# Designing an antibody Fv against an Actinomycetes polyketide cyclase family protein

Our target is a polyketide cyclase/dehydrase/lipid transport protein from Actinomycetes.

Target sequence: MPRPYASGVIAAPADTVWAQLRAFNDLPSWHPALSHSELVEGVDGQVGAVRRLTMASGGDPFDEKLITLDDTVRTFTYTFTGANPFGVRRYLSTVRVSPITDTGETFVEWWAEYDADASQEEELNTTFADGVFGTGIKELREKLA

Starting Fv, numbered sequentially along each chain: VH: QVQLQESGPGLVKPSETLSLTCTVSGFSLFEVFFHWVRQAPGKGLEWLGVILITGRTYYNTPFTSRLTISVDTSKNQFSLKLSSVTAADTAVYYCARGPAVGMPHWGQGTLVTVSS VL: EIVLTQSPDFQSVTPKEKVTITCRASQSVYTDLHWYQQKPDQSPKLLIKHASTLQSGIPSRFSGSGSGTDFTLTINSLEAEDAATYYCQQDYSRPETFGQGTKLEIK

In silico complex, binder last:
């Protein structure tokens, strides 16, 4: 099962980083690949919330649903609820935020599991790890540092 | 397949504005960073700046007062303007594109000479 | 601003040898360090991303290692076509910066 992954350190307290990340509908305010997000179901930051996203590069909107959110371990998971621009199935993505107690900085991890044809996996893994997760972590660092 | 092509005048007079355009072809959902890099003859690579597809820009410190990078998504182009040029600005200018992780796509480069 | 210092500036090498190029950052860039190859009259070409990940289409004789401030590019059986100038680049912090370059020539 493919498992693209990225991580990074942000020079901000863990609760500050978590507050930004758990604002599920606020993704376009910091992730440059997204131009718009609209909450189409549920309450933002609560399990069951559905955000409808538009890519900055264009294309049809797509929906992501918040599946789990745990403020005590600063972790949430989400999935696609319909067609998605990657053409993947069984997508589950995880964001985890951990304090670095020695420095007061924050470690962010972002990864996913998905199902797709084996011939697409190398390109999809690069797209998720670099284009979605790595880009997001880098720009979040710029915003919060 | 992403491709980039620089275009613009190869000769610019001192004190004038150097203006280049990079035409981008090929679709990429997440390669939303568009860079300009230059290389003076016989010298190394110098990062000038980047524009994100959203229009946000970051410039290298020596260039913040002279450099403007812009993007026109309707034409699949991004552009560089460098004002008040001198002979020190003579270089091969490259456009490049990538995600937040390195620059996998480069144009072929265009030589711009600043001369009277 | 993060300064990248490469070593050596220049190296004359023999085919089939193992070649090592170093890059030292003035402060930690974690693993946000990338390597490029530039042949004469050509655009730079991304070889290694994230310190150690081989870019698609790059021969397996190239490898990268390191984290923090000290990084190494290795060519593990030099071929004649590897004669080029090599640059490290960081994108951890803006402005992004390149090392001064390392030129490899064939003896």
């Amino acid at each position: 099962m493919p498992r693209p992954y990225a991580s990074g350190v942000i020079a901000a307290p863990a609760d500050t980083v978590w507050a930004q990340l758990r604002a599920f509908n606020d993704l376009p305010s910091w992730h440059p690949a997204l131009s718009h997000s609209e909450l189409v179901e549920g309450v933002d930051g609560q399990v069951g919330a559905v955000r409808r996203l538009t890519m900055a590069s264009g294309g049809d909107p797509f929906d992501e649903k918040l599946i789990t959110l745990d403020d005590t371990v600063r972790t949430f998971t989400y999935t696609f609820t319909g067609a998605n621009p990657f053409g993947v199935r069984r997508y589950l993505s995880t964001v985890r935020v951990s304090p670095i107690t020695d420095t007061g900085e924050t470690f962010v991890e972002w990864w996913a599991e998905y199902d797709a044809d084996a011939s697409q996996e190398e390109e999809l893994n690069t797209t998720f790890a670099d284009g979605v997760f790595g880009t997001g972590i880098k720009e979040l660092r710029e915003k919060l540092a | 397949q992403v491709q980039l092509q620089e275009s613009g005048p190869g000769l610019v007079k001192p004190s004038e504005t150097l203006s280049l355009t990079c035409t981008v072809s090929g679709f990429s959902l997440f390669e939303v960073f568009f860079h300009w890099v230059r290389q003076a003859p016989g010298k190394g690579l110098e990062w000038l700046g980047v524009i994100l597809i959203t229009g946000r820009t970051y410039y290298n410190t020596p260039f913040t007062s002279r450099l403007t990078i812009s993007v026109d998504t309707s034409k699949n182009q991004f552009s560089l303007k460098l004002s008040s040029v001198t002979a020190a600005d003579t270089a091969v200018y490259y456009c490049a594109r990538g995600p937040a992780v390195g620059m996998p796509h480069w144009g072929q480069g265009t030589l711009v000479t600043v001369s009277s | 601003e993060i300064v990248l210092t490469q070593s050596p500036d220049f190296q004359s090498v023999t085919p089939k040898e193992k070649v090592t190029i170093t890059c030292r950052a003035s402060q930690s860039v974690y693993t946000d360090l990338h390597w490029y190859q530039q042949k004469p009259d050509q655009s730079p070409k991304l070889l290694i991303k994230h310190a150690s990940t081989l870019q698609s289409g790059i021969p397996s004789r190239f490898s990268g290692s390191g984290s923090g401030t000290d990084f190494t590019l290795t060519i593990n059986s030099l071929e004649a076509e590897d004669a080029a100038t090599y640059y490290c680049q960081q994108d951890y912090s803006r402005p992004e910066t390149f090392g001064q370059g390392t030129k490899l020539e064939i003896k």

Every structure and outcome here reflects a computed view of the interface, with nothing measured in a lab.

## Heavy CDR-H3 and the edges of the interface

We begin in CDR-H3. With asparagine in place of heavy Ala100, the binder is predicted to match the affinity of its parent, meaning the best design so far. The alanine rests against target Thr135 and Lys138, with a backbone hydrogen bond to Thr135. Asparagine instead makes a backbone bond to Lys138 and a hydrogen bond to target Glu139, while light Asp91 loses its bond to Lys138. This looks like an even exchange, and alanine stays.

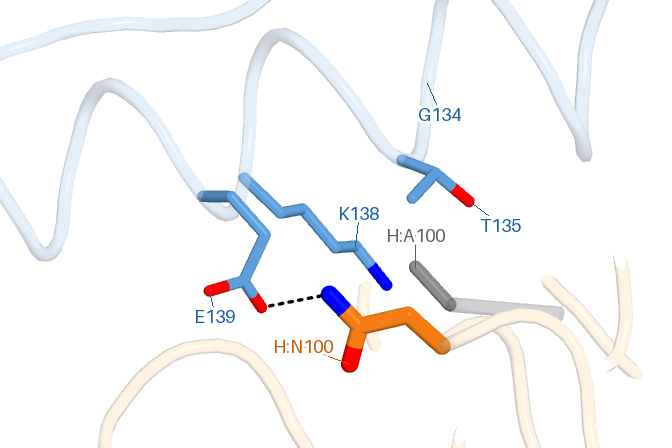
Asparagine (orange) in place of heavy Ala100 (gray), with target Gly134, Thr135, Lys138 and Glu139 in blue. Each close-up shows one of several predicted models, with close polar atoms joined by dashes; the text counts only contacts that most of the models share.

At the same position, threonine in place of heavy Ala100 leaves predicted binding as it is. Threonine keeps the contact with target Thr135, and its backbone bond goes to Lys138. Light Asp91 gains a salt bridge to that lysine, but heavy Pro99 and Val101 come away from target Asp130. The loop seems able to accommodate either small polar residue without profiting from it.

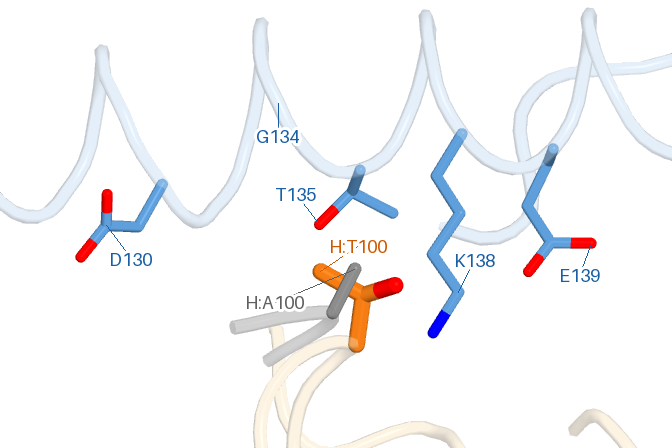
Threonine in place of heavy Ala100, with target Asp130, Thr135, Lys138 and Glu139.

For the variant with histidine in place of heavy Tyr58, in CDR-H2, the modelled affinity holds steady. The tyrosine only grazes target Glu139, and histidine finds no lasting partner. In this parent, there is apparently little to lose here.

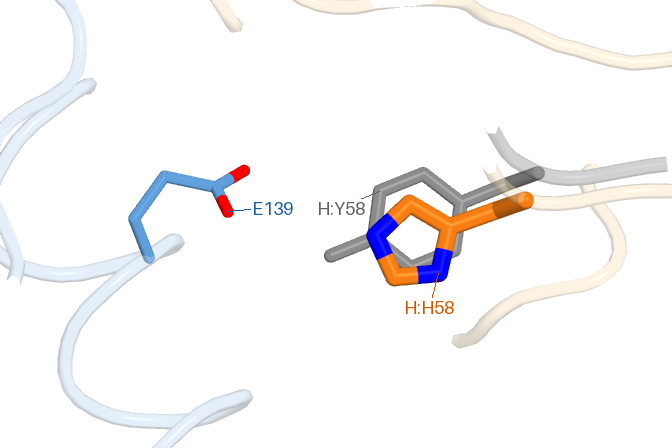
Histidine in place of heavy Tyr58, with target Glu139.

With lysine in place of light His50, in CDR-L2, we can expect about the same affinity as the parent's. The histidine just brushes target Asp130. Lysine could in principle pair with that acid, but it never settles against the target. Nearby, light Asp91 gains a salt bridge to target Lys138 while heavy Pro99 and Val101 lose Asp130. Our parent is still the starting design.

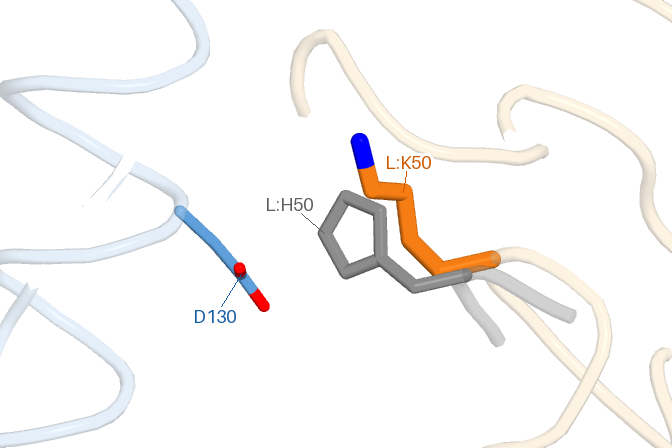
Lysine in place of light His50, with target Asp130.

## The heavy-chain loops

In CDR-H1, tyrosine in place of heavy Glu31 strengthens predicted binding. The glutamate has no regular partner, the tyrosine only skims target Thr126, and heavy Leu29 loses contact with target Met55, so the contacts hardly explain the gain. One possibility is that removing a negative charge helps near a target helix carrying Glu122 and Asp130. We carry this substitution forward.

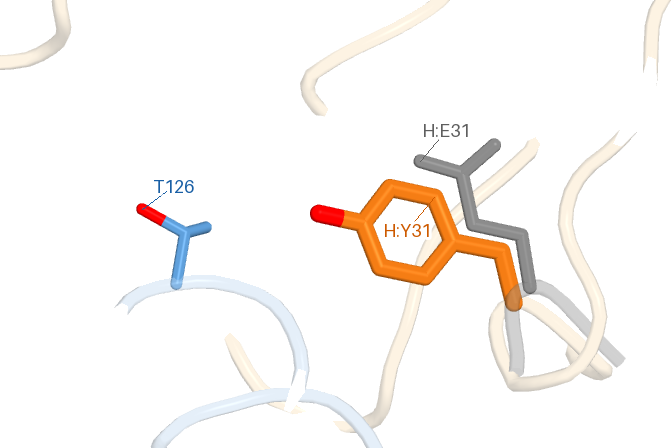
Tyrosine in place of heavy Glu31, with target Thr126.

For valine in place of heavy Thr54, in CDR-H2, the computed affinity is about level. Threonine lies against target Pro32. Valine has much the same shape, with a methyl where the hydroxyl was, and makes only glancing contact with Pro32 and Ala56. Elsewhere, heavy Tyr58 reaches target Glu142. The extra hydrophobicity seems to buy nothing, and the parent keeps threonine.

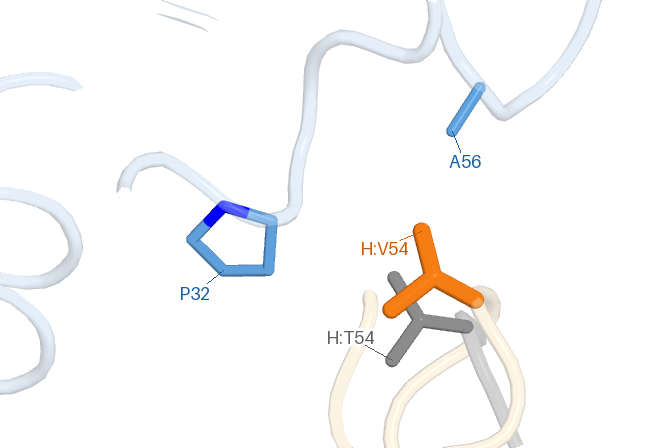
Valine in place of heavy Thr54, with target Pro32 and Ala56.

With tyrosine in place of heavy Phe33, in CDR-H1, the binder shows a predicted gain in affinity over the parent. Phenylalanine touches target Pro32, Thr135 and Glu139. Tyrosine gives up Pro32, keeps the helix contacts and adds a hydrogen bond to Glu139. Around it, heavy Leu29 meets target Pro85 and heavy Tyr58 meets target Glu142, although light Asp32 loses a salt bridge to target Arg141.

The likely lesson is that a ring already lying beside a carboxylate can make good use of a hydroxyl. Heavy Tyr33 joins Tyr31 in the parent.

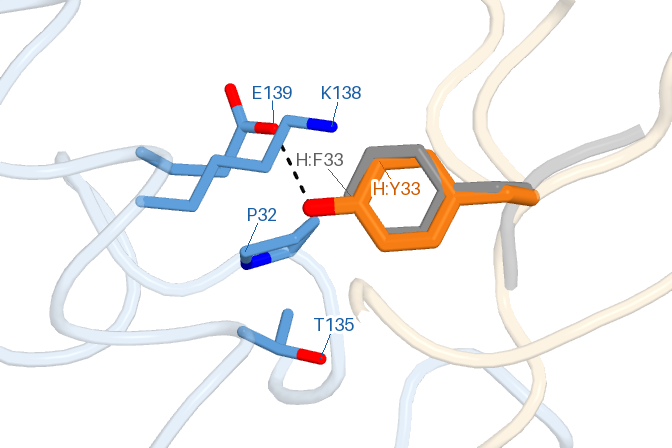
Tyrosine in place of heavy Phe33, with target Pro32, Thr135, Lys138 and Glu139.

Over in CDR-H3, isoleucine in place of heavy Val101 weakens modelled binding. Both side chains lean on target Asp130, so we have to look farther away. Heavy Ala100 gains a backbone bond to target Lys138, but heavy Leu29, Val32 and Ile53 lose target Pro85, Ala33 and Ser57, respectively. The added bulk may shift how the heavy chain sits against those target loops. Valine stays.

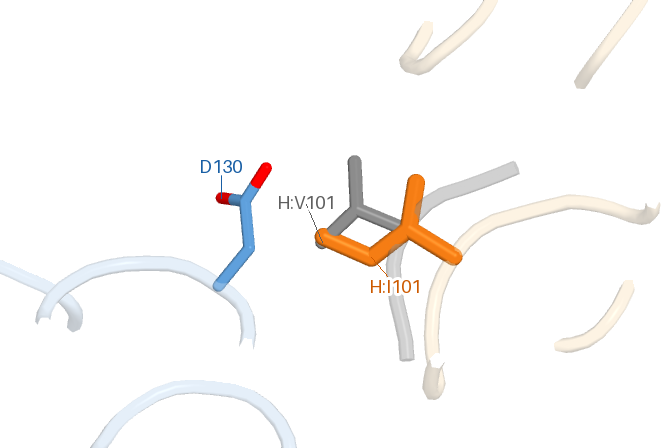
Isoleucine in place of heavy Val101, with target Asp130.

## Around the target's charged side chains

For arginine in place of light Tyr30, in CDR-L1, the predicted affinity holds steady. In this parent the tyrosine has no consistent contact, whereas arginine lies against target Val9 and forms a salt bridge with Glu105. Meanwhile, heavy Leu29 gains target Phe86 and heavy Tyr58 loses target Glu142. A salt bridge at the rim often barely repays the cost of taking its charges out of water, which may be the case here. The parent is unchanged.

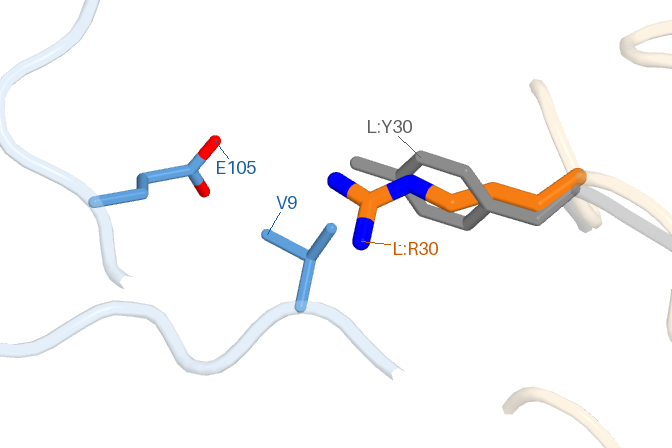
Arginine in place of light Tyr30, with target Val9 and Glu105.

With valine in place of heavy Tyr58, the binder is expected to stay on a par with the parent. By now this tyrosine rests on target Glu142, a contact the shorter valine does not make. Light Arg94 also loses its salt bridge to Glu142, while heavy Arg56 gains one to target Glu139. These changes may offset each other, and we keep tyrosine.

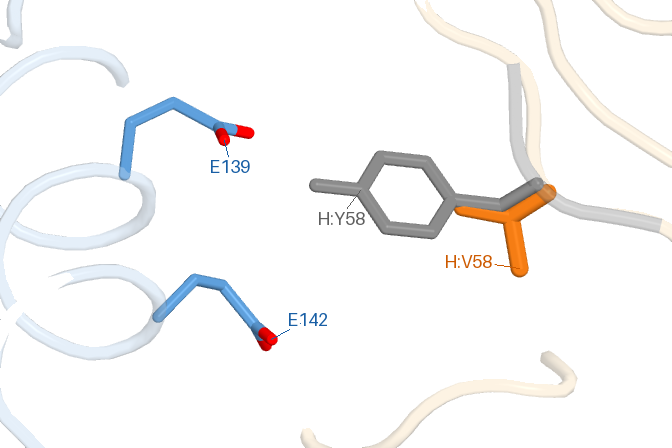
Valine in place of heavy Tyr58, with target Glu139 and Glu142.

Back in CDR-H3, aspartate in place of heavy Val101 weakens predicted binding. Where valine offers target Asp130 a neutral surface, we now have two negative charges side by side. Repulsion is a natural explanation, but notice that the same contacts with target Pro85, Ala33 and Ser57 disappear as with isoleucine. Both results suggest that valine's fit helps seat the other heavy loops, and it remains in the parent.

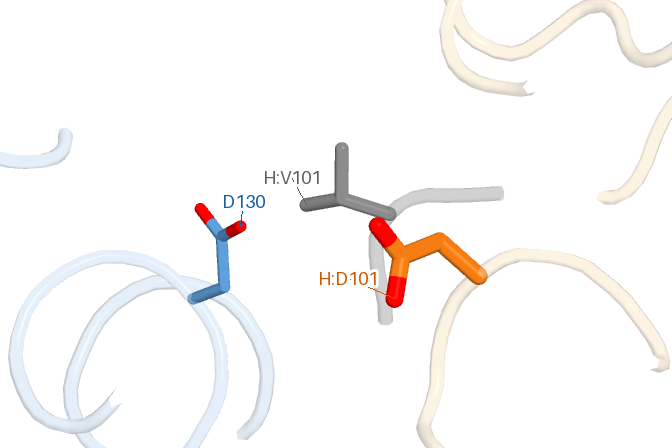
Aspartate in place of heavy Val101, with target Asp130.

For lysine in place of heavy Tyr33, the computed affinity falls sharply. Tyrosine lies across target Thr135 and Glu139 and hydrogen bonds to the glutamate. Lysine, despite its complementary charge, holds on to neither. Light Asp32 gains salt bridges to target Lys138 and Arg141, but heavy Tyr58 loses target Glu142 and light Asp91 loses its bond to Lys138. Taken with the phenylalanine result, this suggests that the ring supplies the basic fit and the hydroxyl refines it. Tyrosine stays.

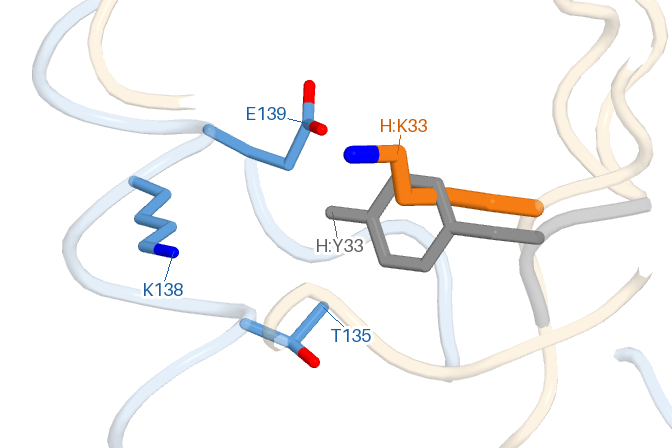
Lysine in place of heavy Tyr33, with target Thr135, Lys138 and Glu139.

With glutamine in place of light Tyr92, in CDR-L3, the binder shows much the same predicted affinity as the parent. The tyrosine sits against target Arg141, which glutamine scarcely reaches, and the other contacts are undisturbed. This ring appears to contribute little, though replacing it brings no advantage, so the parent stands.

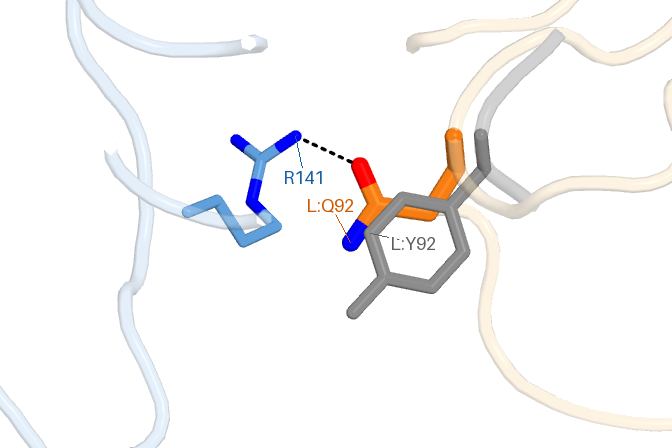
Glutamine in place of light Tyr92, with target Arg141.

In CDR-H2, asparagine in place of heavy Tyr58 weakens modelled binding. Contact between this position and target Glu142 disappears, and light Arg94 goes from a salt bridge with that glutamate to simply touching it. Heavy Arg56 again pairs with target Glu139. Valine makes nearly the same trade without a penalty, so the contacts do not explain the difference. Perhaps valine, like histidine in the earlier parent, preserves some local packing that the small, polar asparagine cannot. We keep tyrosine.

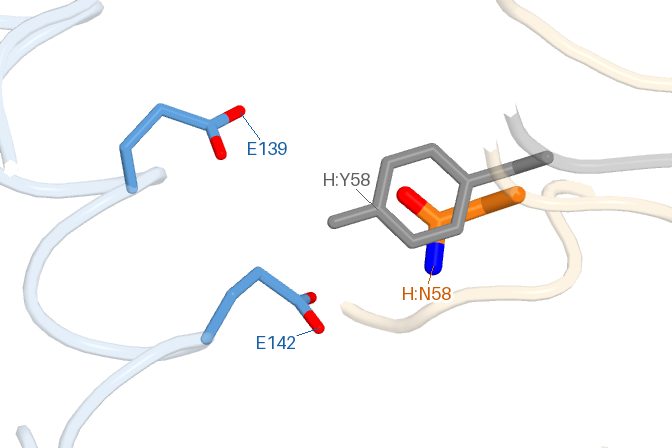
Asparagine in place of heavy Tyr58, with target Glu139 and Glu142.

## Along the target's Pro32 loop

For asparagine in place of heavy Thr54, the predicted affinity improves. Both residues touch target Pro32, so the direct contact offers no clear reason. Elsewhere, heavy Leu29 gains target Phe86, and the backbone of heavy Ala100 hydrogen bonds to the backbone of target Asp130. Heavy Val32 and Ile53 let go of target Pro32 and Ser57.

Asparagine can adopt turn conformations that are difficult for beta-branched threonine and valine, so it may let CDR-H2 settle differently. That is an inference, but it would also fit valine's lack of effect. This variant becomes the parent.

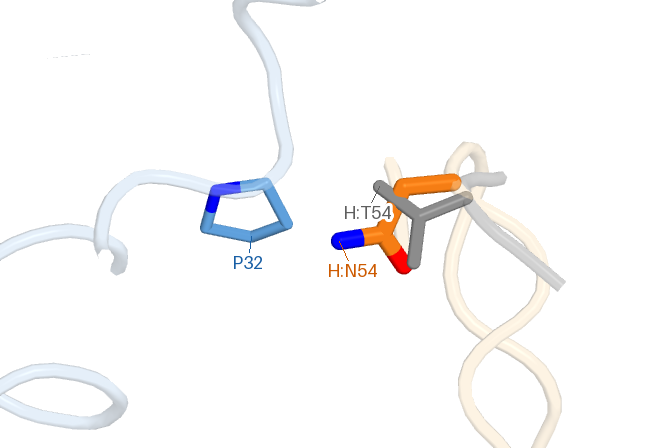
Asparagine in place of heavy Thr54, with target Pro32.

With leucine in place of heavy Phe30, in CDR-H1, the binder shows a predicted loss of affinity relative to the parent. Phenylalanine nestles among target His31, Ala33, Met55, Phe86, Gly131 and Val132, a largely nonpolar pocket. Leucine lies against target Thr126 and Asp130 instead. Heavy Leu29 picks up target Val132 but loses Pro85, and heavy Val32 loses target Ala33. Hydrophobicity alone seems insufficient for a pocket that suits a broad, flat ring. Phenylalanine stays.

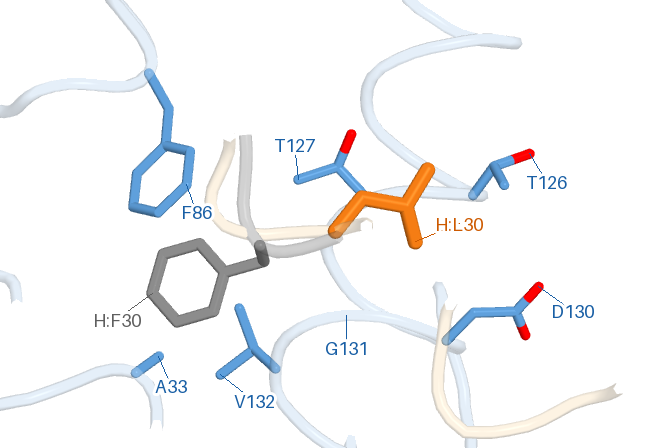
Leucine in place of heavy Phe30, with target Ala33, Phe86, Thr126, Asp130, Gly131 and Val132.

## The interface as a whole

The best design carries tyrosine in place of heavy Glu31, tyrosine in place of heavy Phe33 and asparagine in place of heavy Thr54. It is predicted to bind far better than the starting Fv, and its interface is modelled with confidence.

Final sequence: VH: QVQLQESGPGLVKPSETLSLTCTVSGFSLFYVYFHWVRQAPGKGLEWLGVILINGRTYYNTPFTSRLTISVDTSKNQFSLKLSSVTAADTAVYYCARGPAVGMPHWGQGTLVTVSS VL: EIVLTQSPDFQSVTPKEKVTITCRASQSVYTDLHWYQQKPDQSPKLLIKHASTLQSGIPSRFSGSGSGTDFTLTINSLEAEDAATYYCQQDYSRPETFGQGTKLEIK

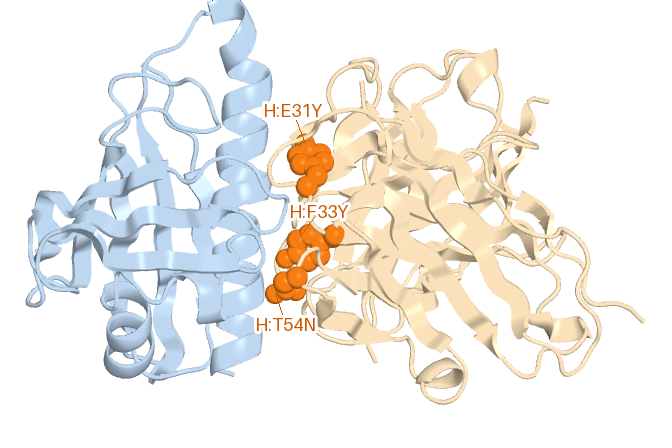
The whole final complex, with the target in pale blue, the binder in pale orange and the side chains that differ from the start as orange spheres.

So what does this target want? The predictions favor aromatic anchors in CDR-H1: phenylalanine at heavy 30 for the pocket around target Met55 and Phe86, and tyrosine at heavy 33 to cover target Thr135 and hydrogen bond to Glu139. They favor compact, neutral valine at heavy 101, against target Asp130. For less certain reasons, they also prefer tyrosine to glutamate at heavy 31, and asparagine at heavy 54.

The light chain supplies charge partners, with its Lys49 meeting target Asp130, its Arg94 meeting Glu139 and Glu142, and its Glu96 meeting Lys138, although no trial tests these directly. Heavy 100 and light 30, 50 and 92 tolerate the substitutions tried, with no predicted gain.

The predictions argue against leucine at heavy 30, lysine at heavy 33, asparagine at heavy 58, and extra bulk or negative charge at heavy 101. They give no reward for simply adding a positive charge near one of the target's acids. What they favor is keeping the well-fitted rings and adding a hydrogen bond where a ring already lies beside a partner.